The starting design is a 120-residue nanobody (VHH) that sits against an AlpA-family transcriptional regulator from Desulfuromonadales, or possibly one domain of it, using all three CDR loops and a framework face. All structures and binding effects described here are computed, and none is measured.

Target sequence: MKTQTRDNKNTETPATAEPFVSVKIAAEFLGIPENTCYKLALSRKVPSYKAGKLRRFKLSELAAWMESNRVAAGE

Starting nanobody: QVQLQESGGGLVQAGGSLRLSCAASGSTSGIFVEGWYRQAPGKQRELVAAIFSDGTIVYANSVKGRFTISRDNAANTVYLQMNSLKPEDTAVYYCNVFKITRGGDLEAYWGQGTQVTVSS

Predicted complex (target, then binder):
Amino acid sequence: MKTQTRDNKNTETPATAEPFVSVKIAAEFLGIPENTCYKLALSRKVPSYKAGKLRRFKLSELAAWMESNRVAAGE
Amino acid sequence: QVQLQESGGGLVQAGGSLRLSCAASGSTSGIFVEGWYRQAPGKQRELVAAIFSDGTIVYANSVKGRFTISRDNAANTVYLQMNSLKPEDTAVYYCNVFKITRGGDLEAYWGQGTQVTVSS
């Protein structure tokens, strides 16, 4: 019955698990101005997480969102 | 703190192939995403491909099916295999990493760039 629920990725590769990042890092990843990234998050056009007033992001989710939105990924 | 050295660029005929390499050195622990960007003359820098520490890979639509990103963890090197090259792929290609330091700071590092020119 007991599976490896608490230890599912304990032996992952030496690469660091993906952190939540600030809007500054998210904007740098996307190649857009910081305030533009923030406005996209407020209007729910890019995935984000709320931490009170602060917005946090996962770069992998931003990349996937860009890929699925051809206008943002291509032009 | 992290040094990135691109190589493998050059001049190639349309339909040809190139393999770019990005060797990372210095304090490389904490890197959680590595990627390639490109900037053509008169255009904004754009993400081409990224590989995340969990193995997730993302490509720009314009390169899907033609470009492949991969990583050699033992060599701390990321590769971009570029096949079926087109003149519109002409650009300076930059490698980049995002890293969390031991102090918890998030930092980005960029290579100097390597020119890729695809002749028609």

Numbering is sequential along each chain rather than by an antibody scheme. The binder's Phe32 (CDR1), Phe52 (CDR2) and Phe98 (CDR3) gather around target Leu59. Its framework residues Tyr37 and Trp110 hydrogen-bond to the target's Phe29 backbone and Glu28, respectively, and its Lys64 forms a salt bridge with target Glu67. Each variant is compared with the parent, the best design up to that point. Edits always refer to the binder.

L106R replaces a CDR3 leucine that rests on target Pro19, Val21 and Ile25. The edit is predicted to be harmful, and no reliable binding pose emerges. This nonpolar patch probably accommodates a charged side chain poorly.

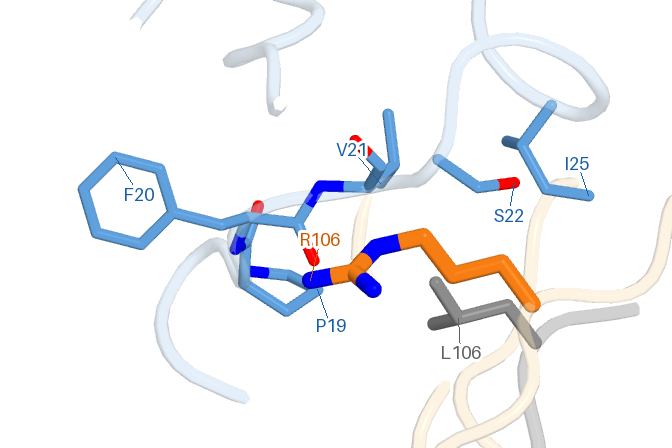
L106R overlaid on the parent's pose near target Pro19, Val21 and Ile25, with the old side chain gray, the new one orange and target residues blue. Dashes in these pictures mark polar contacts in a single prediction; some don't hold up in repeat predictions, and the text doesn't count them.

The next variant combines V58A, F98P and I100Q. Val58 in CDR2 touches target Ala63 and Glu67; in CDR3, Phe98 covers target Ile25, Glu28, Phe29 and Leu59, and Ile100 meets target Pro19. The variant ranks lower and cannot be placed with confidence. All three edits reduce nonpolar surface, but their effects cannot be separated.

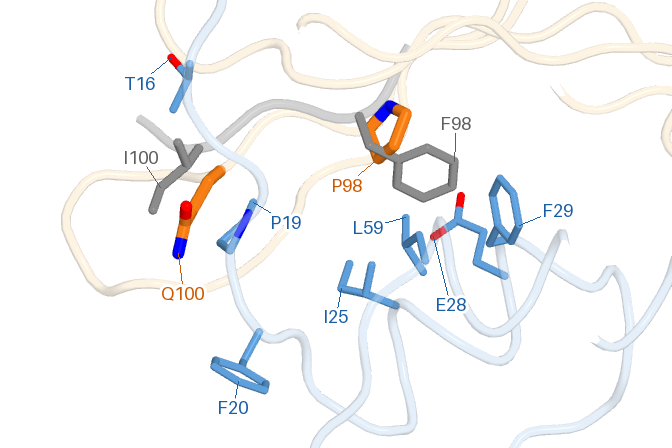
F98P and I100Q overlaid on the parent's pose, with target Pro19, Ile25, Glu28, Phe29 and Leu59.

F32I exchanges the ring lying against target Glu18, Pro19 and Leu59 for a branched chain. Binding is predicted to be weaker, and the pose becomes uncertain. Hydrophobicity alone seems insufficient here; the ring's size or flatness may matter.

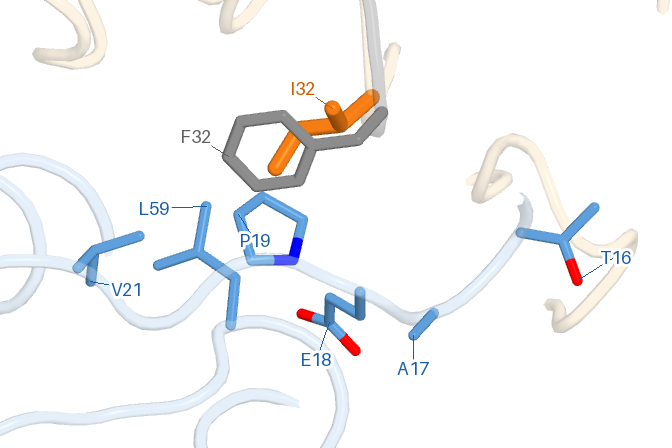
F32I beside target Glu18, Pro19 and Leu59.

F52S removes the ring that spans target Glu18, Phe29, Leu59, Ser60 and Ala63. The change is computed to be unfavorable, with no dependable pose. A small polar serine presumably leaves this broad surface uncovered.

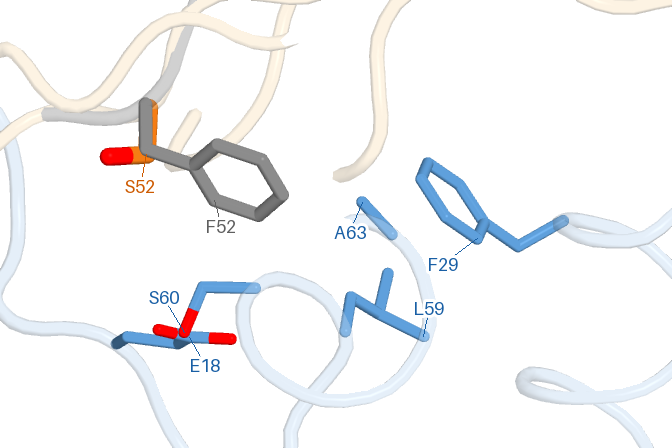
F52S overlaid on the parent's pose, with target Phe29, Leu59, Ser60 and Ala63.

L106F substitutes an aromatic ring for the leucine on target Pro19, Val21 and Ile25. It is predicted to be harmless but no help, so the parent stays. Phenylalanine touches the same residues, suggesting that the patch accepts more than one nonpolar shape.

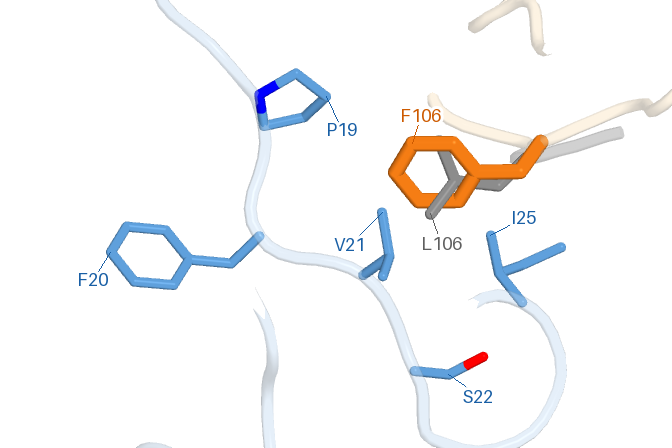
L106F beside target Pro19, Val21 and Ile25.

G30T, V33M and A108K enlarge three peripheral residues. In CDR1, Gly30 has no consistent partner and Val33 grazes target Phe29 and Leu59; in CDR3, Ala108 just reaches target Glu28. This variant is predicted to bind worse and has no well-defined pose. Crowding or altered loop shape is possible, but the contacts identify no cause.

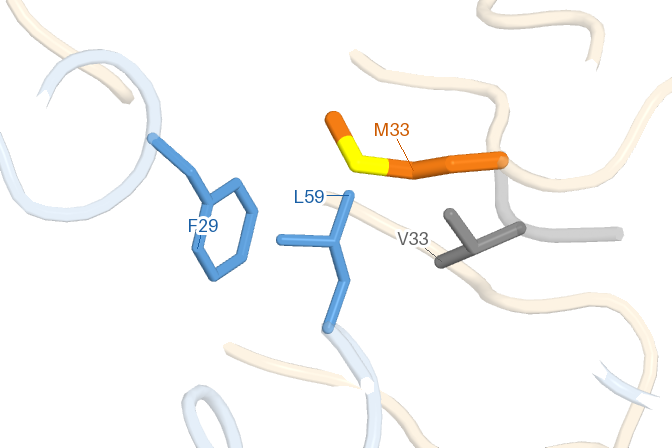
V33M beside target Phe29 and Leu59.

F52D puts a carboxylate in place of the ring on target Glu18, Phe29, Leu59, Ser60 and Ala63. It ranks lower, again without a trustworthy pose. As with serine, lost packing is the likely cause, perhaps compounded by a negative charge near Glu18.

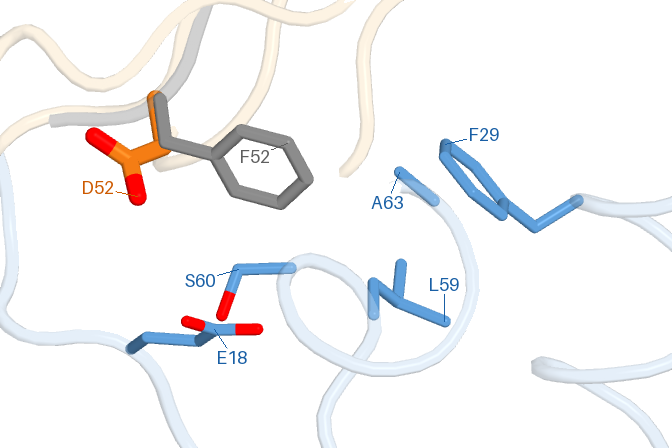
F52D overlaid on the parent's pose, with target Glu18, Phe29 and Leu59.

A108P alters the CDR3 alanine that lightly touches target Glu28. The edit is predicted to be helpful, and this variant becomes the parent. The pose shifts: Pro108 packs against target Ile25 and Glu28, the binder's Tyr59 backbone gains a hydrogen bond to target Glu67, and its Leu106 leaves Ile25. Proline probably adds packing while restraining the loop.

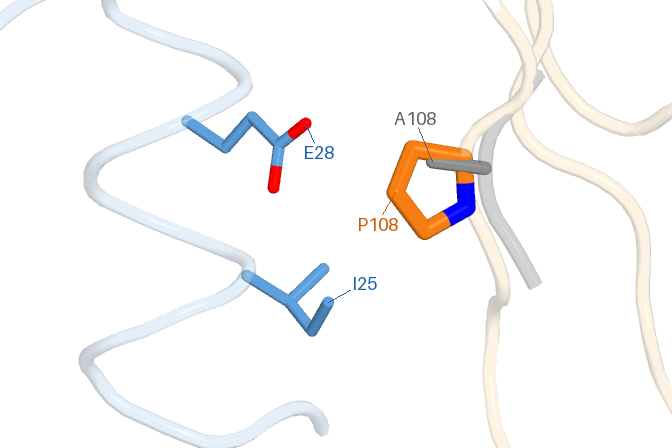
A108P beside target Ile25 and Glu28, with the old binder overlaid on the new pose.

I57R, Y59Q and G104D enter together. In CDR2, Ile57 brushes target Glu67 and Tyr59 binds it through the backbone, while Gly104 in CDR3 skims target Pro19. The variant is predicted to bind more tightly, and all three edits are carried forward.

Arg57 and Gln59 keep their predecessors' contacts, and Asp104 lies loosely against target Phe20, Val21 and Arg56. The binder's unedited Asp105 now hydrogen-bonds to both the backbone and side chain of target Ser22, although Lys64 loses its salt bridge and Phe98 loses target Leu59. The new hydrogen bonds may explain the gain, as may complementary charges near target Glu67 and Arg56, but no single edit can be credited.

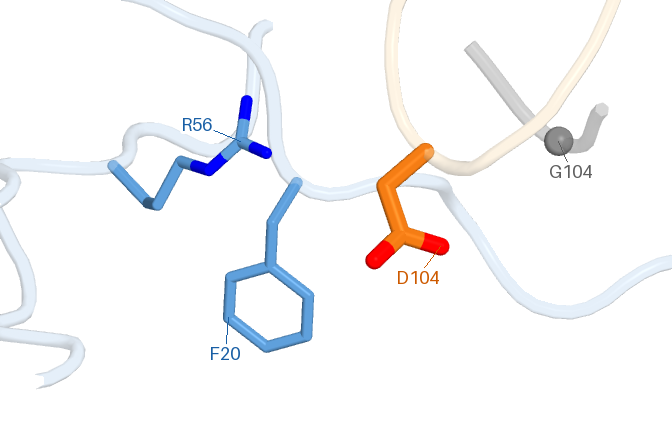
G104D beside target Phe20 and Arg56.

The following variant carries F52L, F98Y and P108G. In the parent, Phe52 touches target Leu59, Ser60 and Ala63, Phe98 touches Ile25, Glu28 and Phe29, and Pro108 touches Ile25 and Glu28. It ranks far lower and yields no credible pose. A lost ring, an added hydroxyl and a more flexible loop could each contribute.

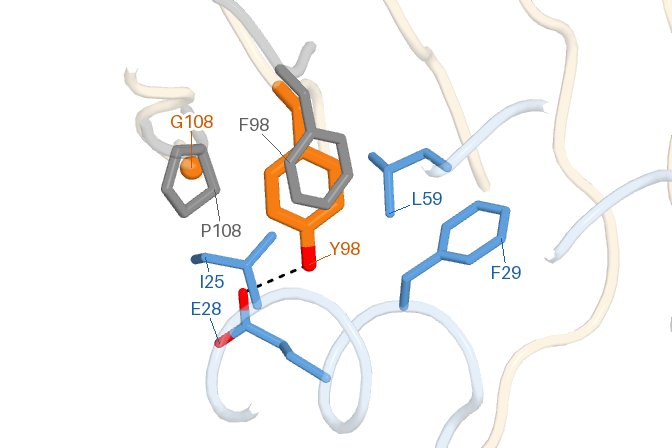
F98Y and P108G beside target Ile25, Glu28, Phe29 and Leu59.

L106M changes the leucine that now contacts target Pro19, Val21 and Leu59. It is computed to be favorable and enters the parent. Methionine keeps the same partners, and the binder's Phe98 regains target Leu59; meanwhile Phe32 loses target Pro19, and Lys64 comes near the like-charged target Arg70. A flexible, unbranched chain may settle into the patch more easily, though the contacts explain little.

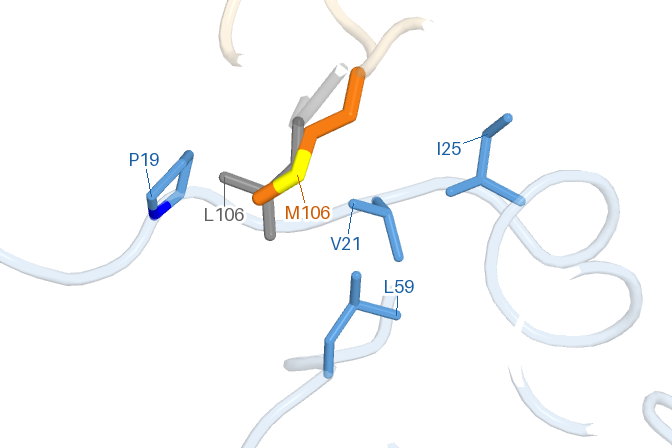
L106M beside target Pro19, Val21, Ile25 and Leu59.

F32H, V33F and M106W replace residues that rest on target Glu18, on Phe29, and on Pro19, Val21 and Leu59, respectively. Predicted binding is much worse, and the binder has no reliable placement. The two bulkier side chains may overfill the interface, or histidine may be a poor substitute for Phe32.

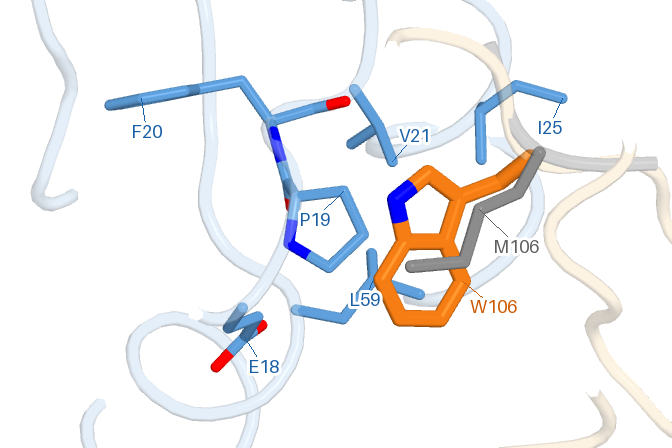
M106W overlaid on the parent's pose, with target Pro19, Val21, Ile25 and Leu59.

I100R, D105N and M106I all lie in CDR3. Ile100 touches target Pro19, Asp105 hydrogen-bonds to Ser22 and lies against Ile25, and Met106 covers Pro19, Val21 and Leu59. The combination is computed to be strongly unfavorable.

In a shifted pose, Arg100 still meets target Pro19, Ile106 trades Leu59 for Ile25, and Asn105 has no stable contact. The binder's Phe32 gains target Pro19 and Leu59, but its Val33 leaves Phe29 and its Gln59 releases Glu67. Losing the Ser22 bonds is a plausible cause, although this variant does not isolate it.

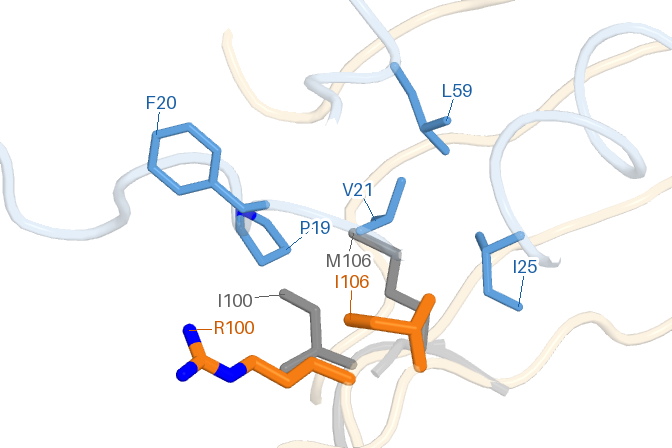
M106I and I100R beside target Pro19, Val21, Ile25 and Leu59.

D105A removes only the carboxylate that binds target Ser22, from a residue that also touches Ile25. The variant is predicted to bind far more weakly. The pose moves and Ala105 makes no lasting contact, which suggests that the aspartate anchors CDR3.

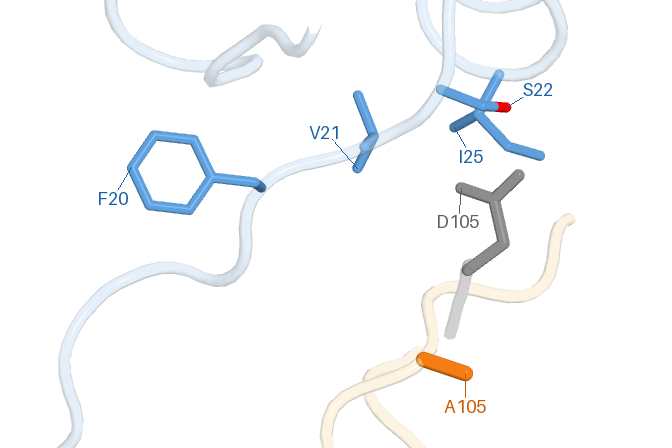
D105A beside target Ser22 and Ile25.

D105E lengthens the same Ser22-binding side chain by one methylene while keeping its charge. It ranks lower, though by less than alanine. Glu105 also lacks a steady partner, so charge alone appears insufficient, and the hydrogen bonds probably require aspartate's shorter reach.

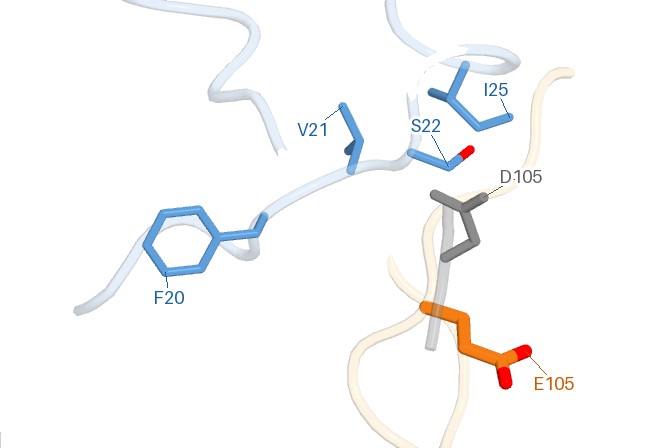
D105E beside target Ser22 and Ile25.

F32S shrinks the CDR1 phenylalanine, which in this parent packs only against target Glu18. The edit is predicted to be very harmful. Ser32 has no persistent contact with the target. That small loss hardly explains so large an effect, and the ring may also support the binder's own loops.

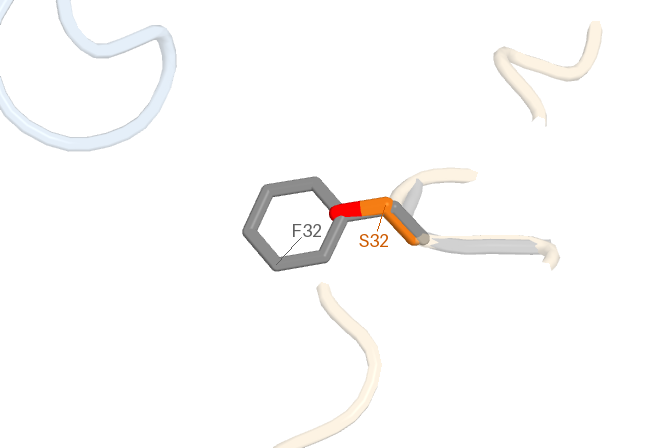
F32S with the old binder overlaid on the new pose, and no target residue close enough to be drawn.

The best design carries I57R, Y59Q, G104D, L106M and A108P. It ranks far higher than the start, and its interface is predicted with moderate confidence.

Final nanobody: QVQLQESGGGLVQAGGSLRLSCAASGSTSGIFVEGWYRQAPGKQRELVAAIFSDGTRVQANSVKGRFTISRDNAANTVYLQMNSLKPEDTAVYYCNVFKITRGDDMEPYWGQGTQVTVSS

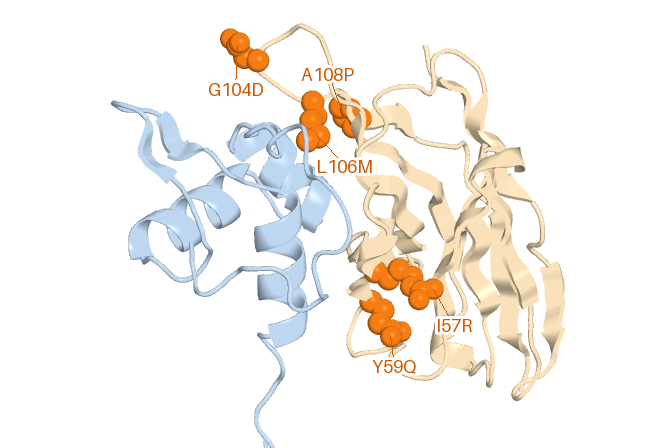
The final complex, with the target pale blue, the binder pale orange and side chains that differ from the start shown as orange spheres.

The predictions favor a binder that covers the target's nonpolar surface and secures the edges with hydrogen bonds. Phe52 and Phe98 carry the center around target Phe29 and Leu59, although position 98 is changed only alongside other edits. Position 32 favors phenylalanine despite its sparse contacts. Position 106 suits a flexible nonpolar chain, preferably methionine, over target Pro19 and Val21, and position 108 suits proline against Ile25 and Glu28. At the edges, position 105 calls for aspartate at target Ser22, while the binder's Tyr37, Trp110 and Gln59 backbone supply further hydrogen bonds, whose separate value is untested. Arg57, Gln59 and Asp104 are supported only as a group.

The predictions argue against small polar or acidic residues at 52, isoleucine or serine at 32, arginine at 106, and either shortening or lengthening Asp105.